# Antibody Fv variants against a phage gp6-like head-tail connector protein

The target was a phage gp6-like head-tail connector protein from Pseudomonadota, possibly a single domain of it.

Target sequence: MTVIDIDVAMQHLRAECEDKSYVTLVLEAAEDNAMQFLNRFFYADTDSMAAAVLDGSAGGAPMLINPSVRAACLLIAGMLYNSREDAVTGTTVSELPQGSRSLLMPYRVGLGV

The site was mostly helical, combining a polar, charged stretch near the N-terminus with a more hydrophobic surface from later in the chain. The binder was an antibody Fv.

Starting design: VH: QVQLVQSGAEVKKPGSSVKVSCKASGGTFSLADISWVRQAPGQGLEYLGWIIVMFGRTKYNEKFKGRVTITADKSTSTAYMELSSLRSEDTAVYYCARDTDLDDDYDPLAYWGQGTMVTVSS VL: DVVMTQSPLSLPVTLGQPASISCRSSQSLVSDSGNNFLYWFQQRPGQSPRRLIYKASNRASGVPDRFSGSGSGTDFTLKISRVEAEDVGVYYCMQSFRSPFTFGQGTKLEIK

Modelled complex:
């Protein structure tokens, strides 16, 4: 399940409906990458965040998704989607697109030692 | 307040090419999806193609069989549409349009340019 | 290509009366999430098109509330509850569910 509406990703990528399963996969990967970078989980709304806090899965710094985090996820998903079409290697989720880091950085927590 | 300002009217001869510019202001151009649409006099709207500016990825309506080229220049926030091998039936107003800004759902054709009249006559 | 068929193509209407424009698509435009990728545009004489309705039923910013959209799947309707003189123009539906994006033929609204 994605935090971002799959239709938003489909529209941003101009993907055909036949690609929905693949767009879902790359969006899930993008959201996971963004959460790893932020060192925190994000949620679509207050109800889903509150449920995760109550069941102990939200970690120490849960947040609501915002336009910057959403844009970063869509840039990452776009990189993955275009890599499939262009057969690009080495540009996987391990290398964040340049604009995505700038969009995520202000919300990052928990600097490592 | 996204604004799109297009280049001025053009008169062209058959067989030549035209390149129409679309300068964007407001919003974030690198995140934009820019579309091109035309309208022949007294006729309806016809979709030409789009560009996803960030990735340079384009798709064209196959009706034009490679006569259309859409590009973008991030440094000037300007998109371009070039139509080659012009015919008299290419006489039309050409519009650029873009999707919503990054804090919306990227619904297409939210903001339109003023249009550029291209007249193809001998 | 997805064919978009508008009805009527010419719509004379008396000021202050309601108007209704139908749009039918050759394929379903509804996603698994329930969104309908159907859009309505208005083109006043001598002007660029202006988006009125996005995703079948949502008014774009600055669009008067006398405009409303409805429908799902293949059958869609644009309604104007009370036509004003400034509503004269051509109205287009468009789909963005499949490439290429395609428009209906247009419905010319005139005051009679």
């Amino acid at each position: 399940m994605t935090v971002i509406d799959i239709d938003v990703a489909m529209q941003h990528l101009r993907a055909e409906c036949e690609d929905k399963s693949y767009v879902t996969l790359v969006l899930e990967a993008a959201e996971d990458n963004a959460m790893q970078f932020l060192n925190r989980f994000f949620y679509a709304d207050t109800d889903s965040m509150a449920a995760a806090v109550l069941d102990g899965s939200a970690g120490g710094a849960p947040m609501l998704i915002n336009p910057s985090v959403r844009a970063a996820c869509l840039l990452i998903a776009g990189m993955l989607y275009n890599s499939r079409e262009d057969a690009v290697t080495g540009t996987t989720v391990s290398e964040l697109p340049q604009g995505s880091r700038s969009l995520l950085m202000p919300y990052r927590v928990g600097l490592g030692v | 307040q996204v604004q799109l300002v297009q280049s001025g009217a053009e008169v062209k001869k058959p067989g030549s090419s035209v390149k129409v510019s679309c300068k964007a202001s407001g919003g974030t151009f690198s995140l934009a999806d820019i579309s091109w649409v035309r309208q022949a006099p007294g006729q309806g709207l016809e979709y030409l193609g789009w560009i996803i500016v960030m990735f340079g990825r384009t798709k064209y309506n196959e009706k034009f069989k490679g006569r259309v080229t859409i590009t973008a220049d991030k440094s000037t926030s300007t998109a371009y549409m070039e139509l080659s091998s012009l015919r008299s039936e290419d006489t039309a107003v050409y519009y650029c349009a873009r999707d919503t800004d990054l804090d919306d759902d990227y619904d297409p054709l939210a903001y339109w340019g003023q249009g550029t009249m291209v007249t193809v006559s001998s | 290509d997805v064919v978009m068929t508008q009805s009527p193509l010419s719509l004379p209407v008396t000021l202050g009366q309601p108007a209704s424009i139908s749009c039918r698509s050759s394929q379903s435009l509804v996603s698994d999430s329930g969104n309908n990728f159907l859009y309505w545009f208005q083109q006043r004489p001598g002007q660029s098109p202006r988006r009125l309705i996005y995703k079948a039923s949502n008014r774009a910013s600055g669009v008067p509330d006398r405009f409303s959209g409805s429908g799902s799947g293949t059958d869609f309707t644009l309604k104007i509850s009370r036509v004003e003189a400034e509503d004269v123009g051509v109205y287009y539906c468009m789909q963005s569910f499949r490439s290429p994006f395609t428009f209906g033929q247009g419905t010319k609204l005139e005051i009679k």

The polar stretch ran from D5 to K20, and the other surface from P67 to N82. Target residues carry no prefix, while H: and L: mark the binder's heavy and light chains, each numbered sequentially. All structures and outcomes were computed, and nothing was measured in a laboratory. Each trial was compared with the parent, the best design up to that point.

## Trial 1: L:F37S

L:F37, in CDR-L1, lay against D7 and Q11. Replacing it with serine was predicted to weaken binding, and the parent was kept. The variant could not be placed reliably on the target, so its contacts were unknown. Serine was probably too small to replace the ring.

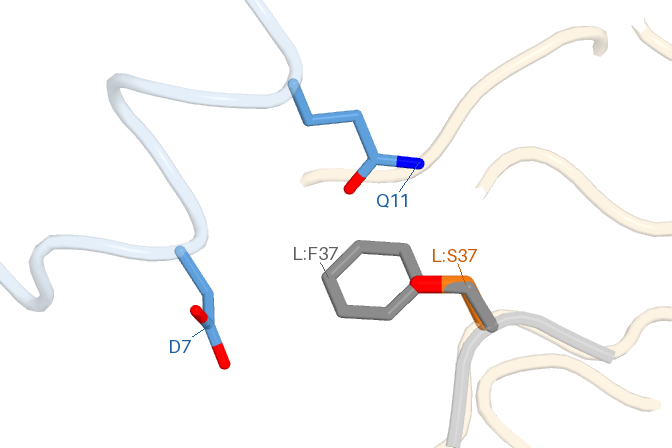
L:F37S beside D7 and Q11, with the old side chain in gray, the new one in orange and target residues in blue. The close-ups each come from a single predicted structure, whose polar contacts are dashed; the text counts only contacts that most of the models share.

## Trial 2: H:Y106N

Asparagine replaced H:Y106, a CDR-H3 residue touching V8, H12 and L74. Predicted binding was about the same, and the mutation was not retained. The asparagine hydrogen-bonded to H12 and, through its backbone, to Q11, while H:L102 gained contact with H12. These interactions may have offset the lost aromatic packing.

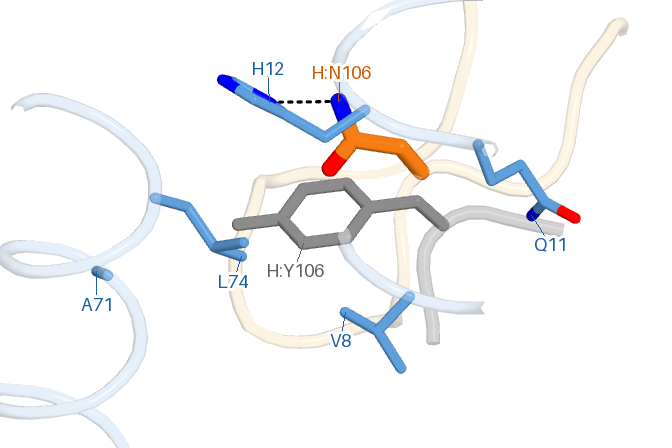
H:Y106N with V8, Q11, H12, A71 and L74.

## Trial 3: H:D33N/L:S33N

H:D33, in CDR-H1, formed a salt bridge with R14, while L:S33, in CDR-L1, only grazed D5, I6 and D7. Changing both to asparagine was predicted to improve binding, and this variant became the parent.

H:N33 stayed against R14 and hydrogen-bonded to the H12 backbone. L:N33 hydrogen-bonded to D5 and rested on D7. Nearby, H:L102 reached H12 and L74, and H:Y106 exchanged L74 for Q11. Either amide could have helped by donating a hydrogen bond, but this trial did not separate them.

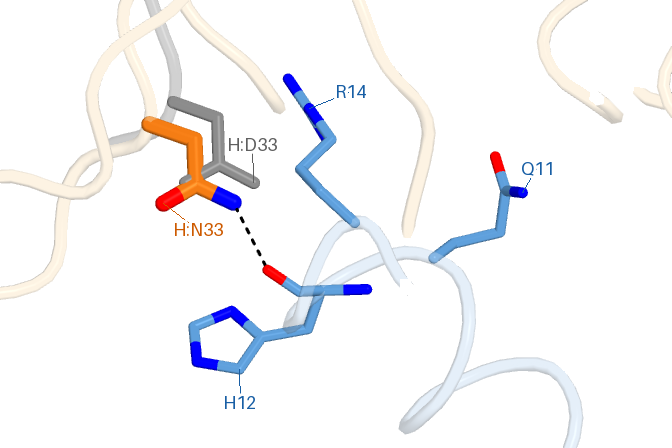
H:D33N with Q11, H12 and R14.

## Trial 4: L:F37L

Leucine took the place of the ring that covered D7 and Q11. The variant was a poorer predicted binder and was set aside. L:L37 only brushed Q11, and L:S96 lost its hydrogen bonds to that residue, although some contacts formed elsewhere. Together with the serine result, this suggested that the position needed the reach and flat face of phenylalanine as well as its hydrophobicity.

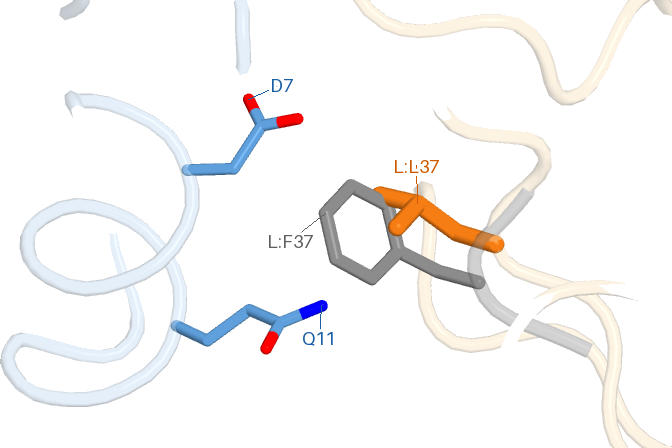
L:F37L beside D7 and Q11.

## Trial 5: L:Y39L

L:Y39, in CDR-L1, had only marginal contact with Q11 in the parent. The predicted effect of leucine was neutral, so tyrosine stayed. L:L39 made no lasting target contact, and L:N35 stopped packing against D7. The tyrosine's hydrogen bond to Q11, seen in some variants, seemed dispensable.

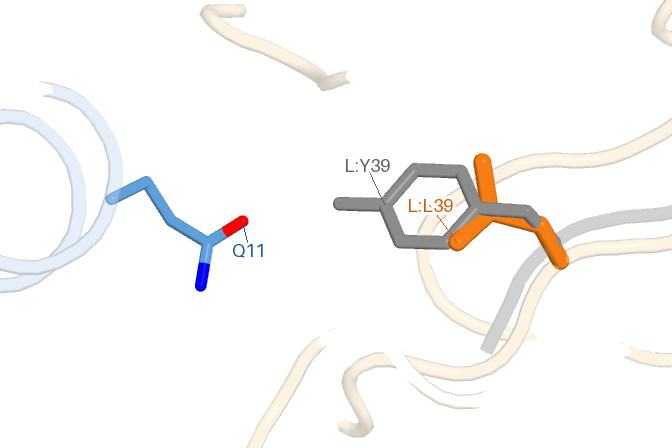
L:Y39L near Q11.

## Trial 6: H:D103L

H:D103, in CDR-H3, sat at the edge of contact with V8 and R70. Leucine here was predicted to stabilize the complex and was carried forward. It settled against P67, while H:L102 reached L75 and L:N35 gained a hydrogen bond to D5. A nonpolar side chain probably suited the proline ring better than a carboxylate, which is costly to remove from water.

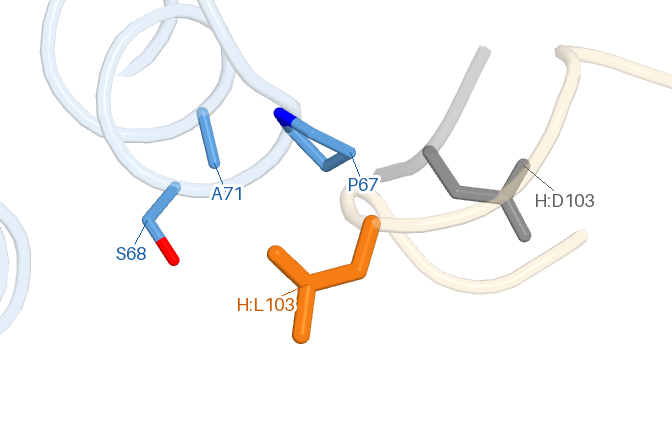
H:D103L with P67, S68 and A71, the old binder superimposed on the new pose.

## Trial 7: L:S96R

Arginine replaced L:S96, a CDR-L3 residue hydrogen-bonded to Q11. This was predicted to impair binding, and serine was retained. L:R96 pressed against R14, bringing like charges together, and the bond to Q11 disappeared. Repulsion and the loss of a small, well-placed hydroxyl were both plausible causes.

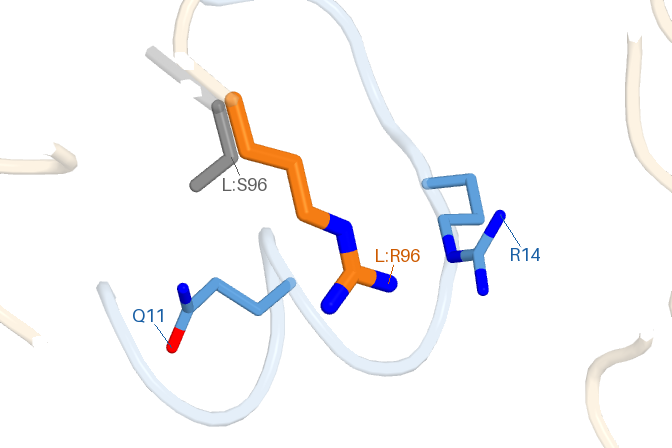
L:S96R with Q11 and R14.

## Trial 8: H:N33D

H:N33, hydrogen-bonded to the H12 backbone, was returned to aspartate. The predicted effect was negative, leaving the parent in place. H:D33 only skimmed H12 and R14 and did not recover its original salt bridge.

This isolated one mutation from trial 3 and supported asparagine at H:33. Its amide can donate a hydrogen bond to a backbone carbonyl, which a charged aspartate cannot, and that likely explained the preference.

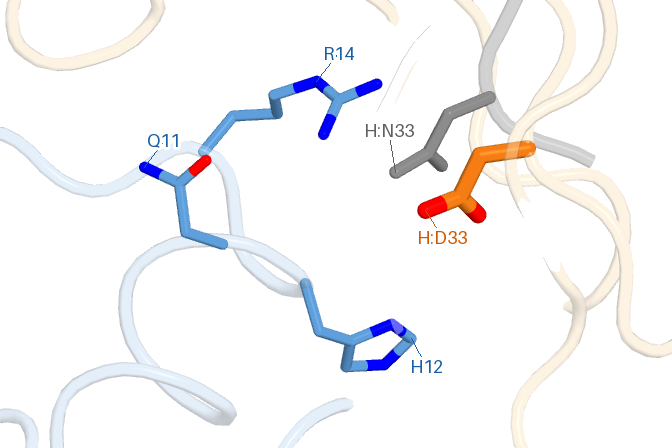
H:N33D with Q11, H12 and R14.

## Trial 9: L:F97M

L:F97, in CDR-L3, leaned on C17. Methionine left predicted binding essentially unchanged and was not adopted. It lost C17 and made only a glancing contact with E16, while L:S96 regained a backbone hydrogen bond to Q11. Packing against C17 appeared to contribute little.

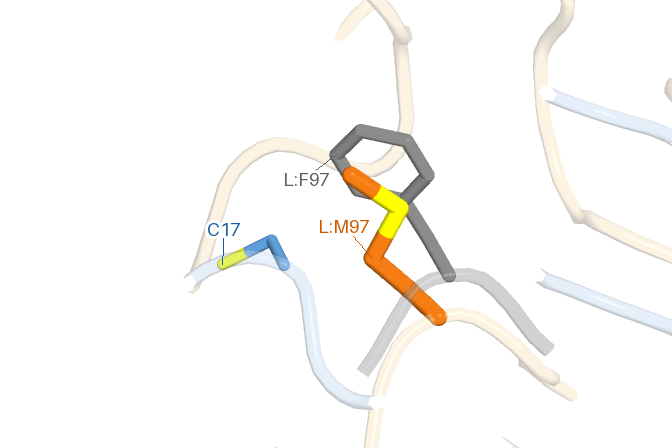
L:F97M beside C17.

## Trial 10: L:P100L

L:P100, in CDR-L3, had no consistent contact with the target. Its mutation to leucine was predicted to strengthen binding, giving a new parent.

Leucine did not engage the target either, so direct contacts did not explain the result. However, L:R98 gained a salt bridge with E16, L:S99 met R14, and the L:S96 backbone bonded to Q11. Removing proline's backbone constraint may have let the loop fit more closely.

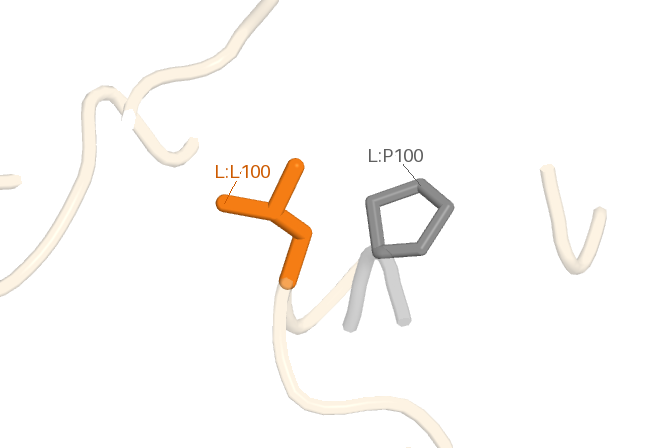
L:P100L, with no target residue near enough to be shown.

## Trial 11: H:L103M/L:S96D

H:L103 touched P67 and bonded to R70 through its backbone, while L:S96 held Q11 through both side chain and backbone. The paired mutations were predicted to destabilize the complex, and neither was kept.

H:M103 preserved the leucine's contacts and added S68. L:D96 still bonded to Q11 and formed a salt bridge with R14, but the bridges from H:D99 to R14 and from L:R98 to E16 were lost. The new aspartate may have competed for R14, although neither mutation was tested alone.

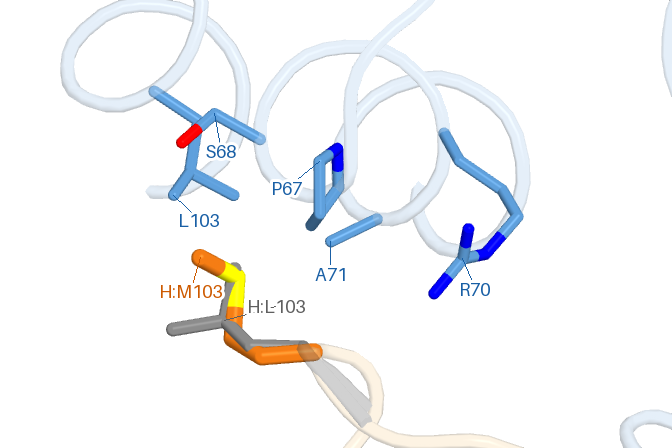
H:L103M with target residues P67, S68, R70, A71 and L103.

## Trial 12: L:F37S/L:F101E

L:F37 covered D7 and Q11, and L:F101, in CDR-L3, lay against R14. With serine and glutamate in their places, the variant was a far poorer predicted binder and was dropped.

L:S37 scarcely reached Q11. L:E101 formed a salt bridge with R14, while H:D99 lost its own and H:I52 separated from L13. Removing both rings probably stripped too much packing from the polar stretch, though each mutation's share remained unresolved.

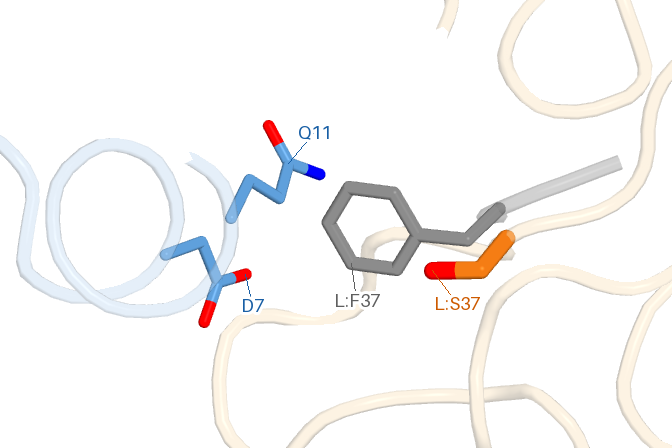
L:F37S beside D7 and Q11.

## Trial 13: H:F55S

Serine replaced H:F55, the CDR-H2 ring spanning G78, M79 and N82. Predicted binding hardly changed, and the parent stood. H:S55 touched N82 and hydrogen-bonded to it. That bond may have compensated for the ring, or this part of the interface may have mattered little.

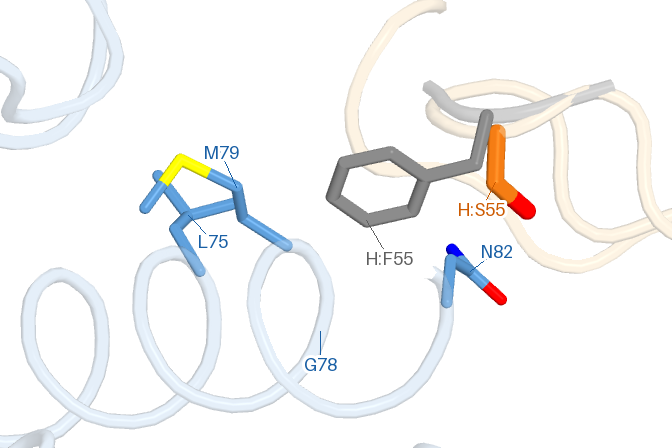
H:F55S with L75, G78, M79 and N82.

## Trial 14: L:F101D

L:F101, resting against R14, was changed to aspartate. The mutation was predicted to weaken binding and was not carried forward. L:D101 paired with R14, but H:D99 again lost its salt bridge, and L:S96 lost its bonds to Q11. New hydrogen bonds to Q11 from other residues apparently did not compensate. As with glutamate, the acid seemed to sacrifice aromatic packing merely to displace an existing charge partner.

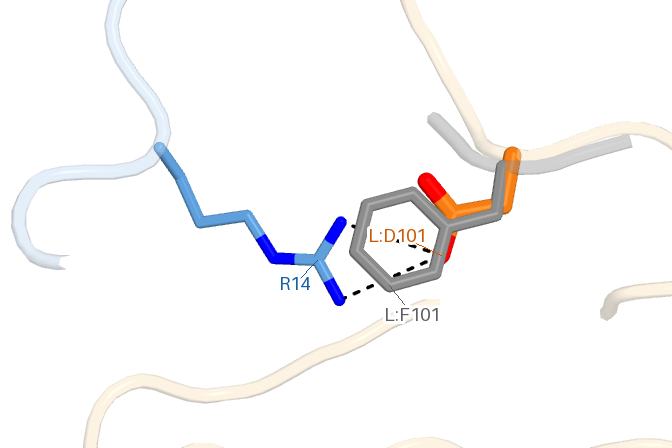
L:F101D beside R14.

## Trial 15: H:L102T/H:D104Q

In CDR-H3, H:L102 nestled among H12, A71, L74 and L75, and the H:D104 backbone bonded to R70. Substituting threonine and glutamine had a negative predicted effect, so the parent remained.

H:T102 made no stable target contact, and H:Q104 touched R70 without the backbone bond. Losing leucine from the hydrophobic patch was a likely cause, but could not be separated from the change at H:104.

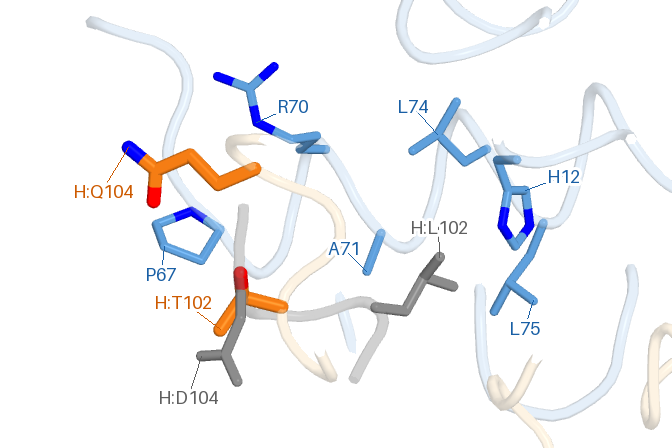
H:L102T/H:D104Q with H12, P67, R70, A71, L74 and L75.

## The best design

The best design was the trial 10 variant, carrying H:D33N/H:D103L/L:S33N/L:P100L. It was a far better predicted binder than the start, and its interface was modelled with confidence.

Final design: VH: QVQLVQSGAEVKKPGSSVKVSCKASGGTFSLANISWVRQAPGQGLEYLGWIIVMFGRTKYNEKFKGRVTITADKSTSTAYMELSSLRSEDTAVYYCARDTDLLDDYDPLAYWGQGTMVTVSS VL: DVVMTQSPLSLPVTLGQPASISCRSSQSLVSDNGNNFLYWFQQRPGQSPRRLIYKASNRASGVPDRFSGSGSGTDFTLKISRVEAEDVGVYYCMQSFRSLFTFGQGTKLEIK

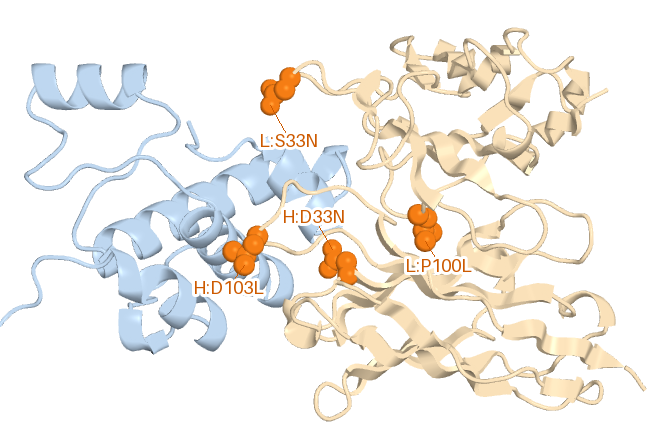
The final complex, with the target in pale blue, the binder in pale orange and side chains that differ from the start as orange spheres.

## What the predictions favored

Along the polar stretch, the predictions favored aromatic packing and neutral hydrogen-bonding groups. Phenylalanine was preferred at L:37 against D7 and Q11, and at L:101 against R14. Asparagine at H:33 suited the H12 backbone, and serine at L:96 suited Q11. L:N33 added a bond to D5, although its benefit was never isolated.

On the hydrophobic surface, leucine was favored over aspartate at H:103 beside P67, and leucine probably mattered at H:102 against A71, L74 and L75. Leucine also outranked proline at L:100, apparently through loop shape. H:55, H:106, L:39 and L:97 each tolerated the one substitution tried.

The predictions argued against shrinking L:F37 or placing a positive charge next to R14. They also disfavored extra acids around R14: every variant with one at L:96 or L:101 gained a salt bridge, lost the one from H:D99 and was a poorer predicted binder.